# Recognizing a PadR domain with a minibinder

A tyrosine on one of the target's helices, offering both an aromatic face and a hydrogen-bonding hydroxyl, lay at the heart of this site. The target was a transcription regulator PadR N-terminal domain-containing protein from Actinomycetes, and its partner was a 73-residue minibinder.

Target sequence: MRKPQEPDRRDRDLPALAVLALLSTGPRHPYDIHRLLIETGKVFVTGLPRSLYHAVGKLEKSRFIEPVGTEREAGRPERTVYALTSAGRDEVRRRVHVLLATPTADSDITYAALSFIAVLSRQEAMTVLRSRVEALTASAEHLEADLDSASDVEPLLLIESEFEMTRLKAERAWMSDLMRRLESGRLEWLDVFADQDVTKPGRTHPRP

Starting binder: SEEELGYAMDTAFEKYKKTPYYSDDDEPEDEEAKELKKQFDKAMDDYYAEFKRTGDAESVGKRLLAWAKENLK

Modelled complex:
């Protein structure tokens, strides 16, 4: 795909993205998802625990996830286990693709896209990273041209632009190195977010 | 315990999400929905208070980053 697509507000909903991504590894009740985010240090997801429960509700209403509870305990309220729908699996891939392809000043978005990169295939991730490097290069060239046209301005008055140039170049270098490591096999691609929707809970109970 | 607080959050969520107000973040208008929202809010607040009481001044992410800086080059 050659047409760039800008992330919208829904794509930047990081609690929702995290719910989708973690449910790619199998059905879970919401507290399991919350606990996993804490234990793995996903600090880019803010507003916990409320933001997680709100995300679960919105994703269910949008039919990206669905309850698949299979256990009843006498005398206790039910605890619902959720799973991705087919639309949910497509949506998490689409969101990660868009967030990774489009550089942004919000570093939490970059961390989230990288954290869940493996929801994409290795080939798709390479394609998206190449697109990101191209976008970073274009941004750096644009900023350089702006700074050249302001060469008579005192450097301190442009100091944040010097910082931004350094940031763009550093990210471009790091993303290019990531691509080389994936291509060479020095960084092993793992299918940690493998699609599990074909594994239906028949008579078996969910096991946390 | 954190597990009991987690159970309370899951349980209160399931009751409140069945109202028409939850997914759109609307304020409840009837007394039953108001009570369910109050129970949901309490479960969230109780968890947050216990999380703060445990004295976890640094996020797990900060601890993982500090570890990585010392062990990766």

That tyrosine, target Tyr53, initially met binder Met9, Asp10 and Phe13 from helix 1, Tyr22 from the following loop, and Phe40 and Met44 from helix 2. All structures and binding outcomes here were computed, and none was measured. Each trial modified the baseline, meaning the best design up to that point.

## Trial 1: D10F

With D10F in helix 1, the binder was predicted to bind far more weakly. The aspartate had formed a salt bridge with target Arg79 and hydrogen bonds with His29, Tyr53 and the Tyr31 backbone. Phenylalanine can supply none of these, a likely explanation, although the variant could not be placed reliably.

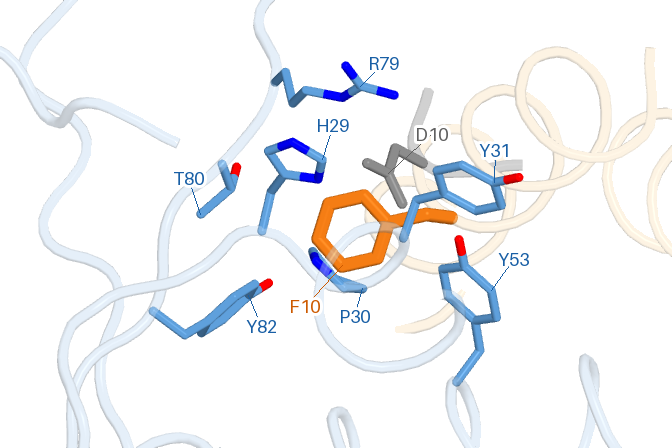
D10F overlaid on the earlier pose, with the old side chain gray, the new one orange and target residues, including His29, Tyr53 and Arg79, blue. Dashes in these pictures mark polar contacts in a single prediction; the text goes by what most predictions agree on, which may be fewer bonds.

## Trial 2: D10Q/Y22L/D24E

The D10Q/Y22L/D24E variant was predicted to bind far more tightly and became the baseline. Binder Gln10 merely rested against target Tyr53, while loop positions 22 and 24 gave up their contacts. The binder shifted, pairing its Glu3 with target Arg76 and bringing its Phe13 and Tyr16 against target His54. The new fit may have outweighed the lost polar bonds.

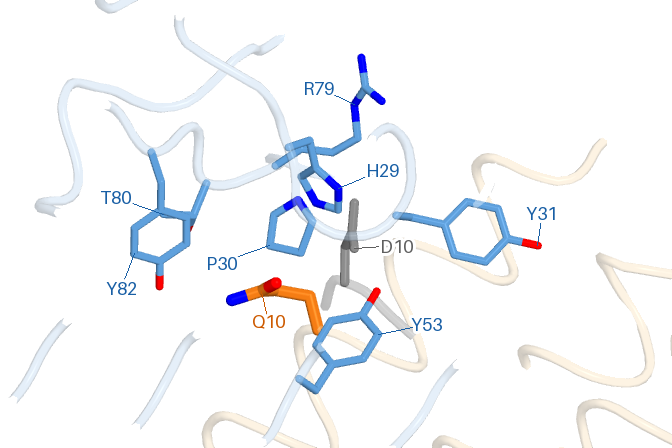
D10Q among target His29, Tyr31, Tyr53 and Arg79.

## Trial 3: L5M/G6S/K17R

Three changes in helix 1, L5M/G6S/K17R, weakened predicted binding and were dropped. Binder Arg17 preserved the salt bridge to target Glu60, and Ser6 gained a hydrogen bond to target Tyr53. However, binder positions 5 and 9 lost their packing against target Tyr31, which perhaps cost more than the new contacts returned.

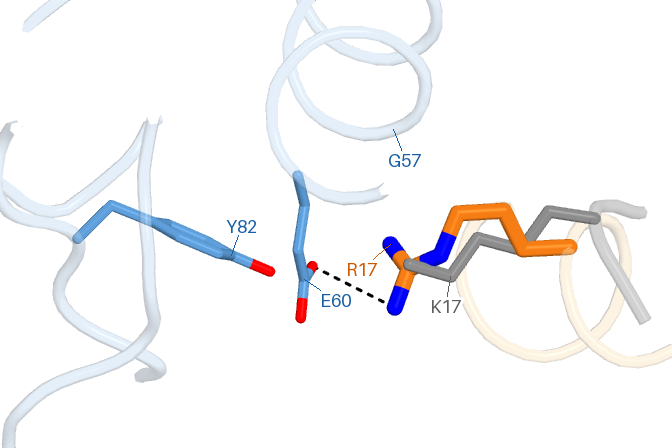
K17R beside target Gly57, Glu60 and Tyr82.

## Trial 4: E2R/Y7V/F13M

Predicted binding was far weaker after E2R/Y7V/F13M. Near the binder's N terminus, Arg2 lost the glutamate's hydrogen bond to target Tyr31 and put positive charge near target Arg35. In helix 1, Val7 still reached target Pro77, but Met13 lacked the phenylalanine's contact with target Gly57. Either charge or shape could have contributed, and the baseline stood.

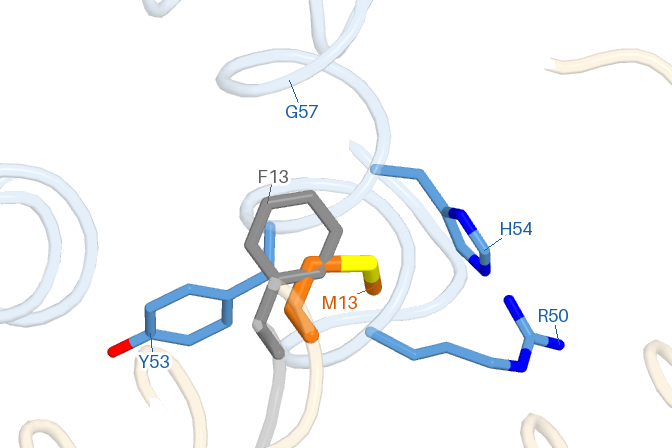
F13M with target Arg50, Tyr53, His54 and Gly57.

## Trial 5: Q10D/E29D

The pair Q10D/E29D gave a design predicted to bind much more weakly, and it was discarded. Binder Asp10 recovered its polar network, but the pose moved, separating binder Glu2 and Glu3 from target Tyr31 and Arg76. Loop position 29 made no lasting contact with either side chain, leaving its role unexplained.

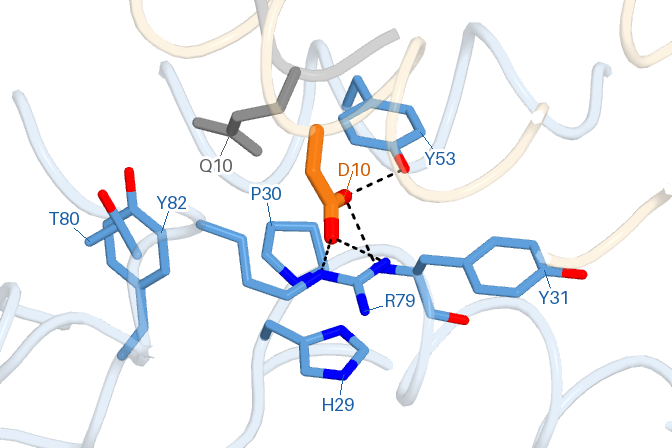
Q10D near target His29, Tyr31, Tyr53 and Arg79.

## Trial 6: F13H/Y48N

Replacing two aromatics through F13H/Y48N sharply weakened predicted binding, so both were retained. Binder Phe13 had covered target Tyr53, His54 and Gly57, while Tyr48 in helix 2 had lain against target His34 and Pro49. Smaller, more polar residues probably covered these surfaces poorly, but no dependable pose emerged to confirm this.

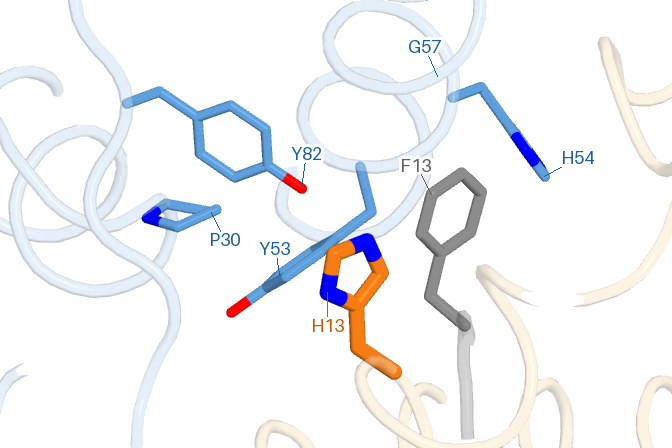
F13H beside target Tyr53, His54 and Gly57.

## Trial 7: D25T

The loop change D25T left predicted binding about the same and was not adopted. Binder Asp25 had leaned on target Lys58, whereas threonine only grazed target Lys61. Two salt bridges elsewhere also disappeared, suggesting that these charge pairs contributed little, as is common when water competes for them.

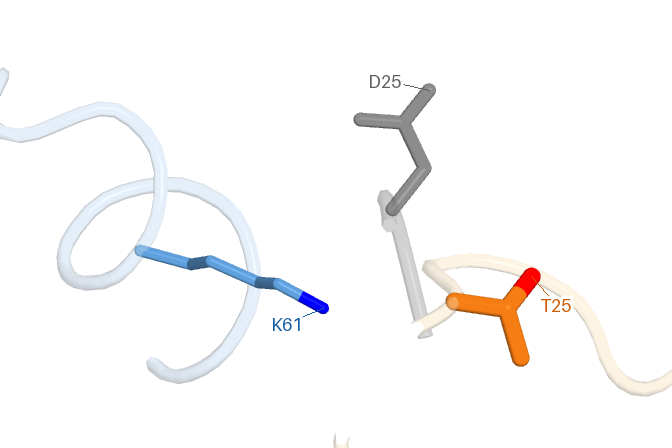
D25T near target Lys61, with the old binder overlaid on the new pose.

## Trial 8: F13Y/E14D/D45E

A design carrying F13Y/E14D/D45E was predicted to bind far more weakly and was set aside. The changes added a hydroxyl to the binder ring facing target Tyr53, shortened an acid near target Tyr82 and lengthened the helix 2 acid paired with target Arg50. Burying that hydroxyl may have been costly, but without a trustworthy pose the cause remained uncertain.

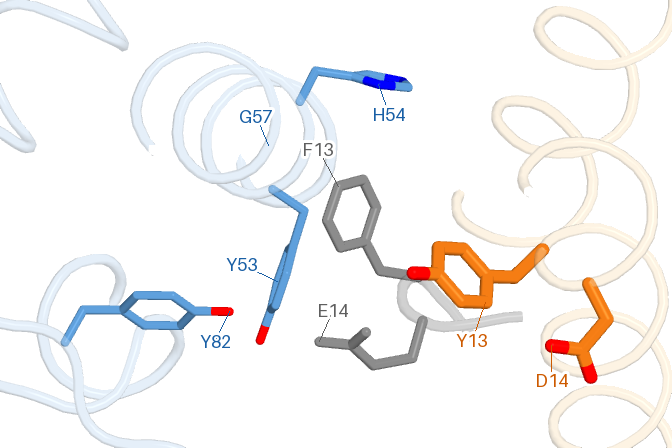
F13Y/E14D overlaid on the earlier pose, with target Tyr53, His54, Gly57 and Tyr82.

## Trial 9: L22Y

Restoring the loop tyrosine with L22Y made predicted binding far weaker, so leucine stayed. Binder Leu22 had no persistent target contact, whereas Tyr22 hydrogen-bonded to the backbone of target Tyr53 and Gly57. The binder moved, and its Glu2 and Phe13 left target Tyr31 and His54, respectively. In this background, the added bonds apparently came with a poorer overall fit.

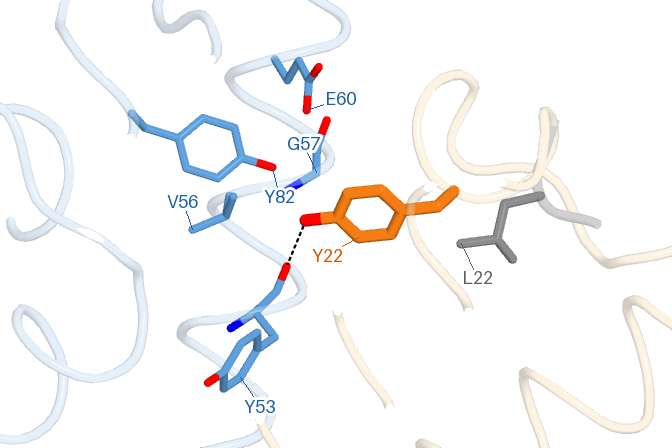
L22Y near target Tyr53 and Gly57, with the old binder overlaid on the new pose.

## Trial 10: D26A/Y48F

The D26A/Y48F variant was predicted to bind more weakly and was not kept. In the binder's loop, alanine removed a salt bridge to target Lys61 and packing against Lys58. In helix 2, Phe48 still touched target His34 and Pro49 but lacked the hydroxyl that had bonded to the histidine. Either loss might explain the result.

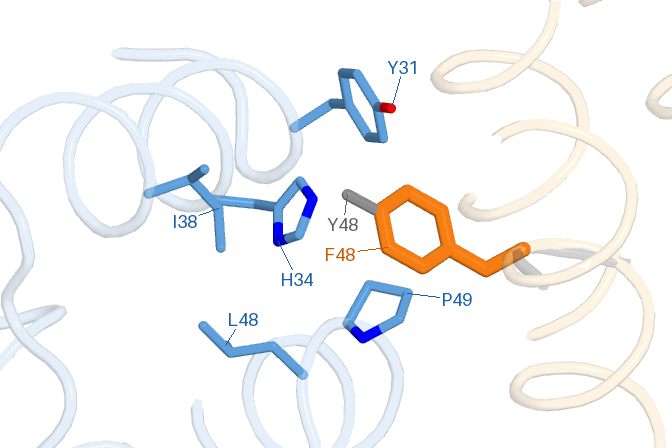
Y48F beside target His34, Ile38 and Pro49.

## Trial 11: Q10D

With Q10D alone, the design was predicted to bind more tightly and became the baseline. Where glutamine had only touched target Tyr53, aspartate hydrogen-bonded to that residue and the Tyr31 backbone and paired with Arg79. A short carboxylate seemed well suited to this cluster of donors and positive charge. Trial 5 differed only by E29D, implicating that change in the earlier loss, although no direct contact explained why.

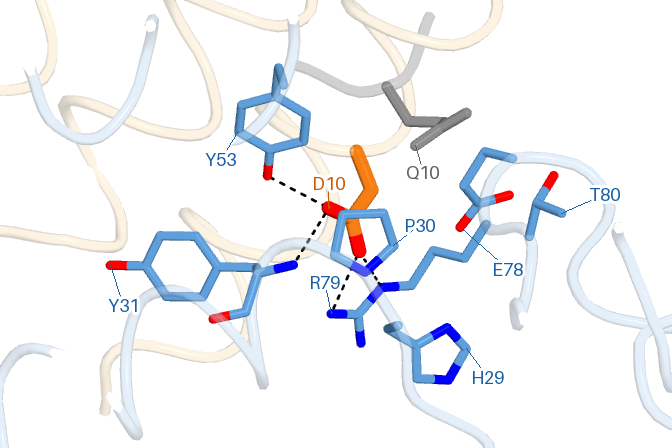
Q10D among target Pro30, Tyr31, Tyr53 and Arg79.

## Trial 12: E24D

Shortening a loop acid through E24D made no appreciable difference to predicted binding. Neither side chain engaged the target consistently, which probably explained the tolerance. The baseline kept Glu24.

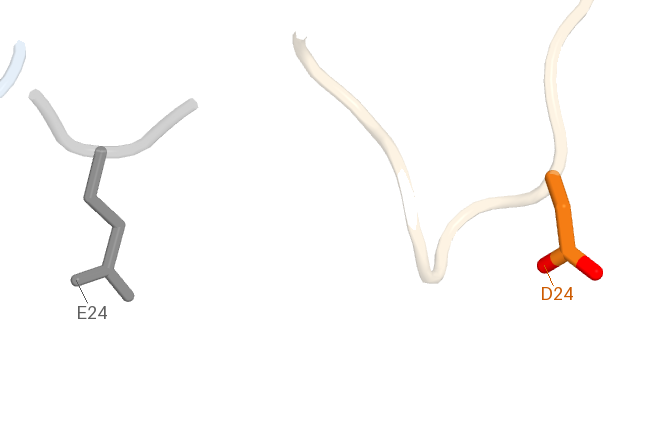
E24D with the old binder overlaid on the new pose and no target residue close enough to draw.

## Trial 13: T11I/L22Y

Together, T11I/L22Y tightened predicted binding, and both were carried forward. In helix 1, Thr11 had hydrogen-bonded to the backbone of target Glu78; isoleucine instead packed against Pro77 and Arg79, whose ring and methylene groups offer nonpolar surface. Binder Tyr7 gained a bond to the target Pro77 backbone. Tyr22 only brushed target Gly57, unlike in trial 9, so its behavior appeared to depend on context. Neither change was isolated in this background.

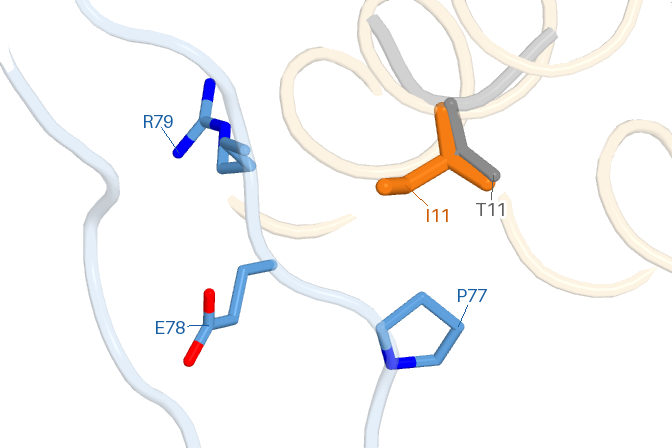
T11I beside target Pro77, Glu78 and Arg79.

## Trial 14: E14Y/E24Q

Predicted binding was essentially unchanged by E14Y/E24Q, and the baseline remained. Tyr14 in binder helix 1 surrendered the glutamate's hydrogen bonds to target Thr80 and Tyr82. In the loop, Gln24 kept contact with target Lys61 and added a bond to the Gly57 backbone. The effects may have cancelled, or both may have been small.

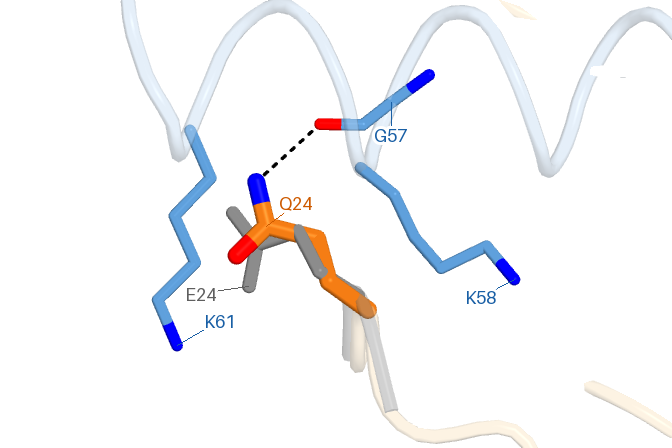
E24Q with target Gly57, Lys58 and Lys61.

## Trial 15: G6M/D10Q

The helix 1 pair G6M/D10Q produced a binder predicted to bind far more weakly, and it was rejected. Met6 reached target Tyr31, His34, Pro49 and Tyr53 from a position where glycine had made little contact, but Gln10 lost the aspartate's polar network. The pose shifted, possibly because the added bulk displaced the helix.

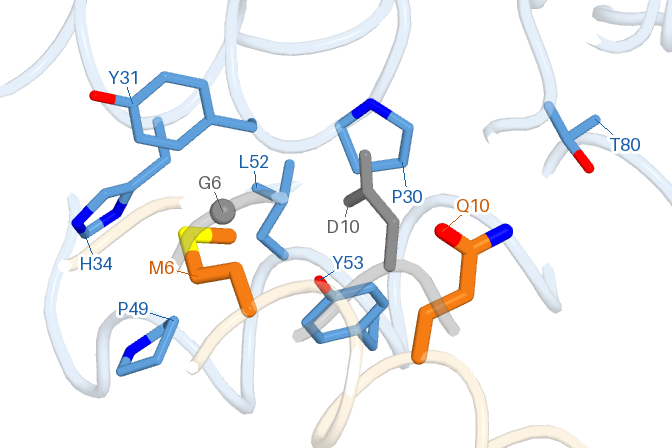
G6M/D10Q among target Tyr31, His34, Pro49 and Tyr53.

## Trial 16: D10N/F40Y

After D10N/F40Y, predicted binding was much weaker, and neither change was kept. Binder Asn10 retained a hydrogen bond to target Tyr53 but, being neutral, could not form the salt bridge to Arg79. In helix 2, Tyr40 lost the phenylalanine's packing against target His54, and the binder moved. Both losses plausibly mattered.

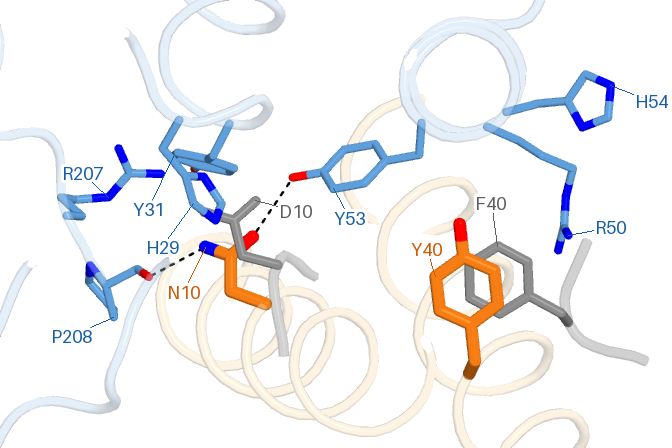
D10N/F40Y with target His29, Tyr31, Arg50, Tyr53 and His54.

## The resulting design: T11I/D24E

The best design came from trial 13 and was predicted to bind far more tightly than the starting binder. Because positions 10 and 22 had reverted, it differed from the start only by T11I/D24E.

Final binder: SEEELGYAMDIAFEKYKKTPYYSEDDEPEDEEAKELKKQFDKAMDDYYAEFKRTGDAESVGKRLLAWAKENLK

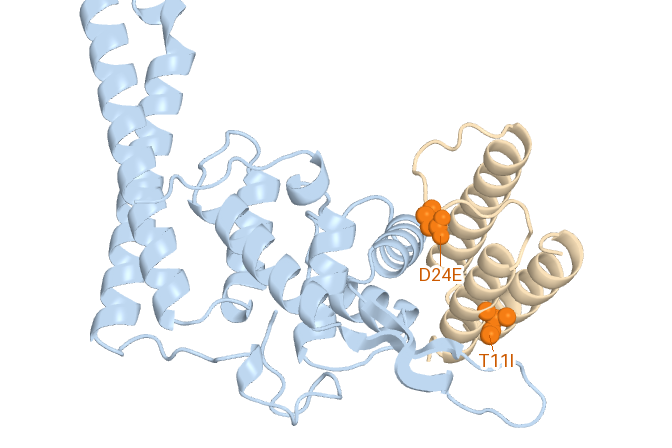
The final complex, with the target pale blue, the binder pale orange and the T11I/D24E side chains as orange spheres.

## What the target wanted from a binder

The predictions favored an interface carried mainly by binder helix 1. At position 10, they preferred an aspartate joining target Tyr31, Tyr53 and Arg79. Around it, the best design placed nonpolar surface: binder Leu5 and Met9 against target Tyr31, Phe13 against target Tyr53, and Tyr7 and Ile11 against target Pro77 and Arg79. Helix 2 added Phe40 against target His54, Met44 against target Tyr53, an acid at 45 for target Arg50, and the Tyr48 hydroxyl for target His34.

Binder loop positions 24 and 25 tolerated the changes tried, whereas tyrosine at 22 depended on its background and aspartate at 29 was disfavored. The predictions argued most clearly against an aromatic ring at binder position 10. They also discouraged enlarging Gly6 or replacing Phe13 or Tyr48, although those changes were tested only in combinations. Overall, they favored a charged anchor with close packing around it, and added contacts were no guarantee of tighter predicted binding when existing ones were lost.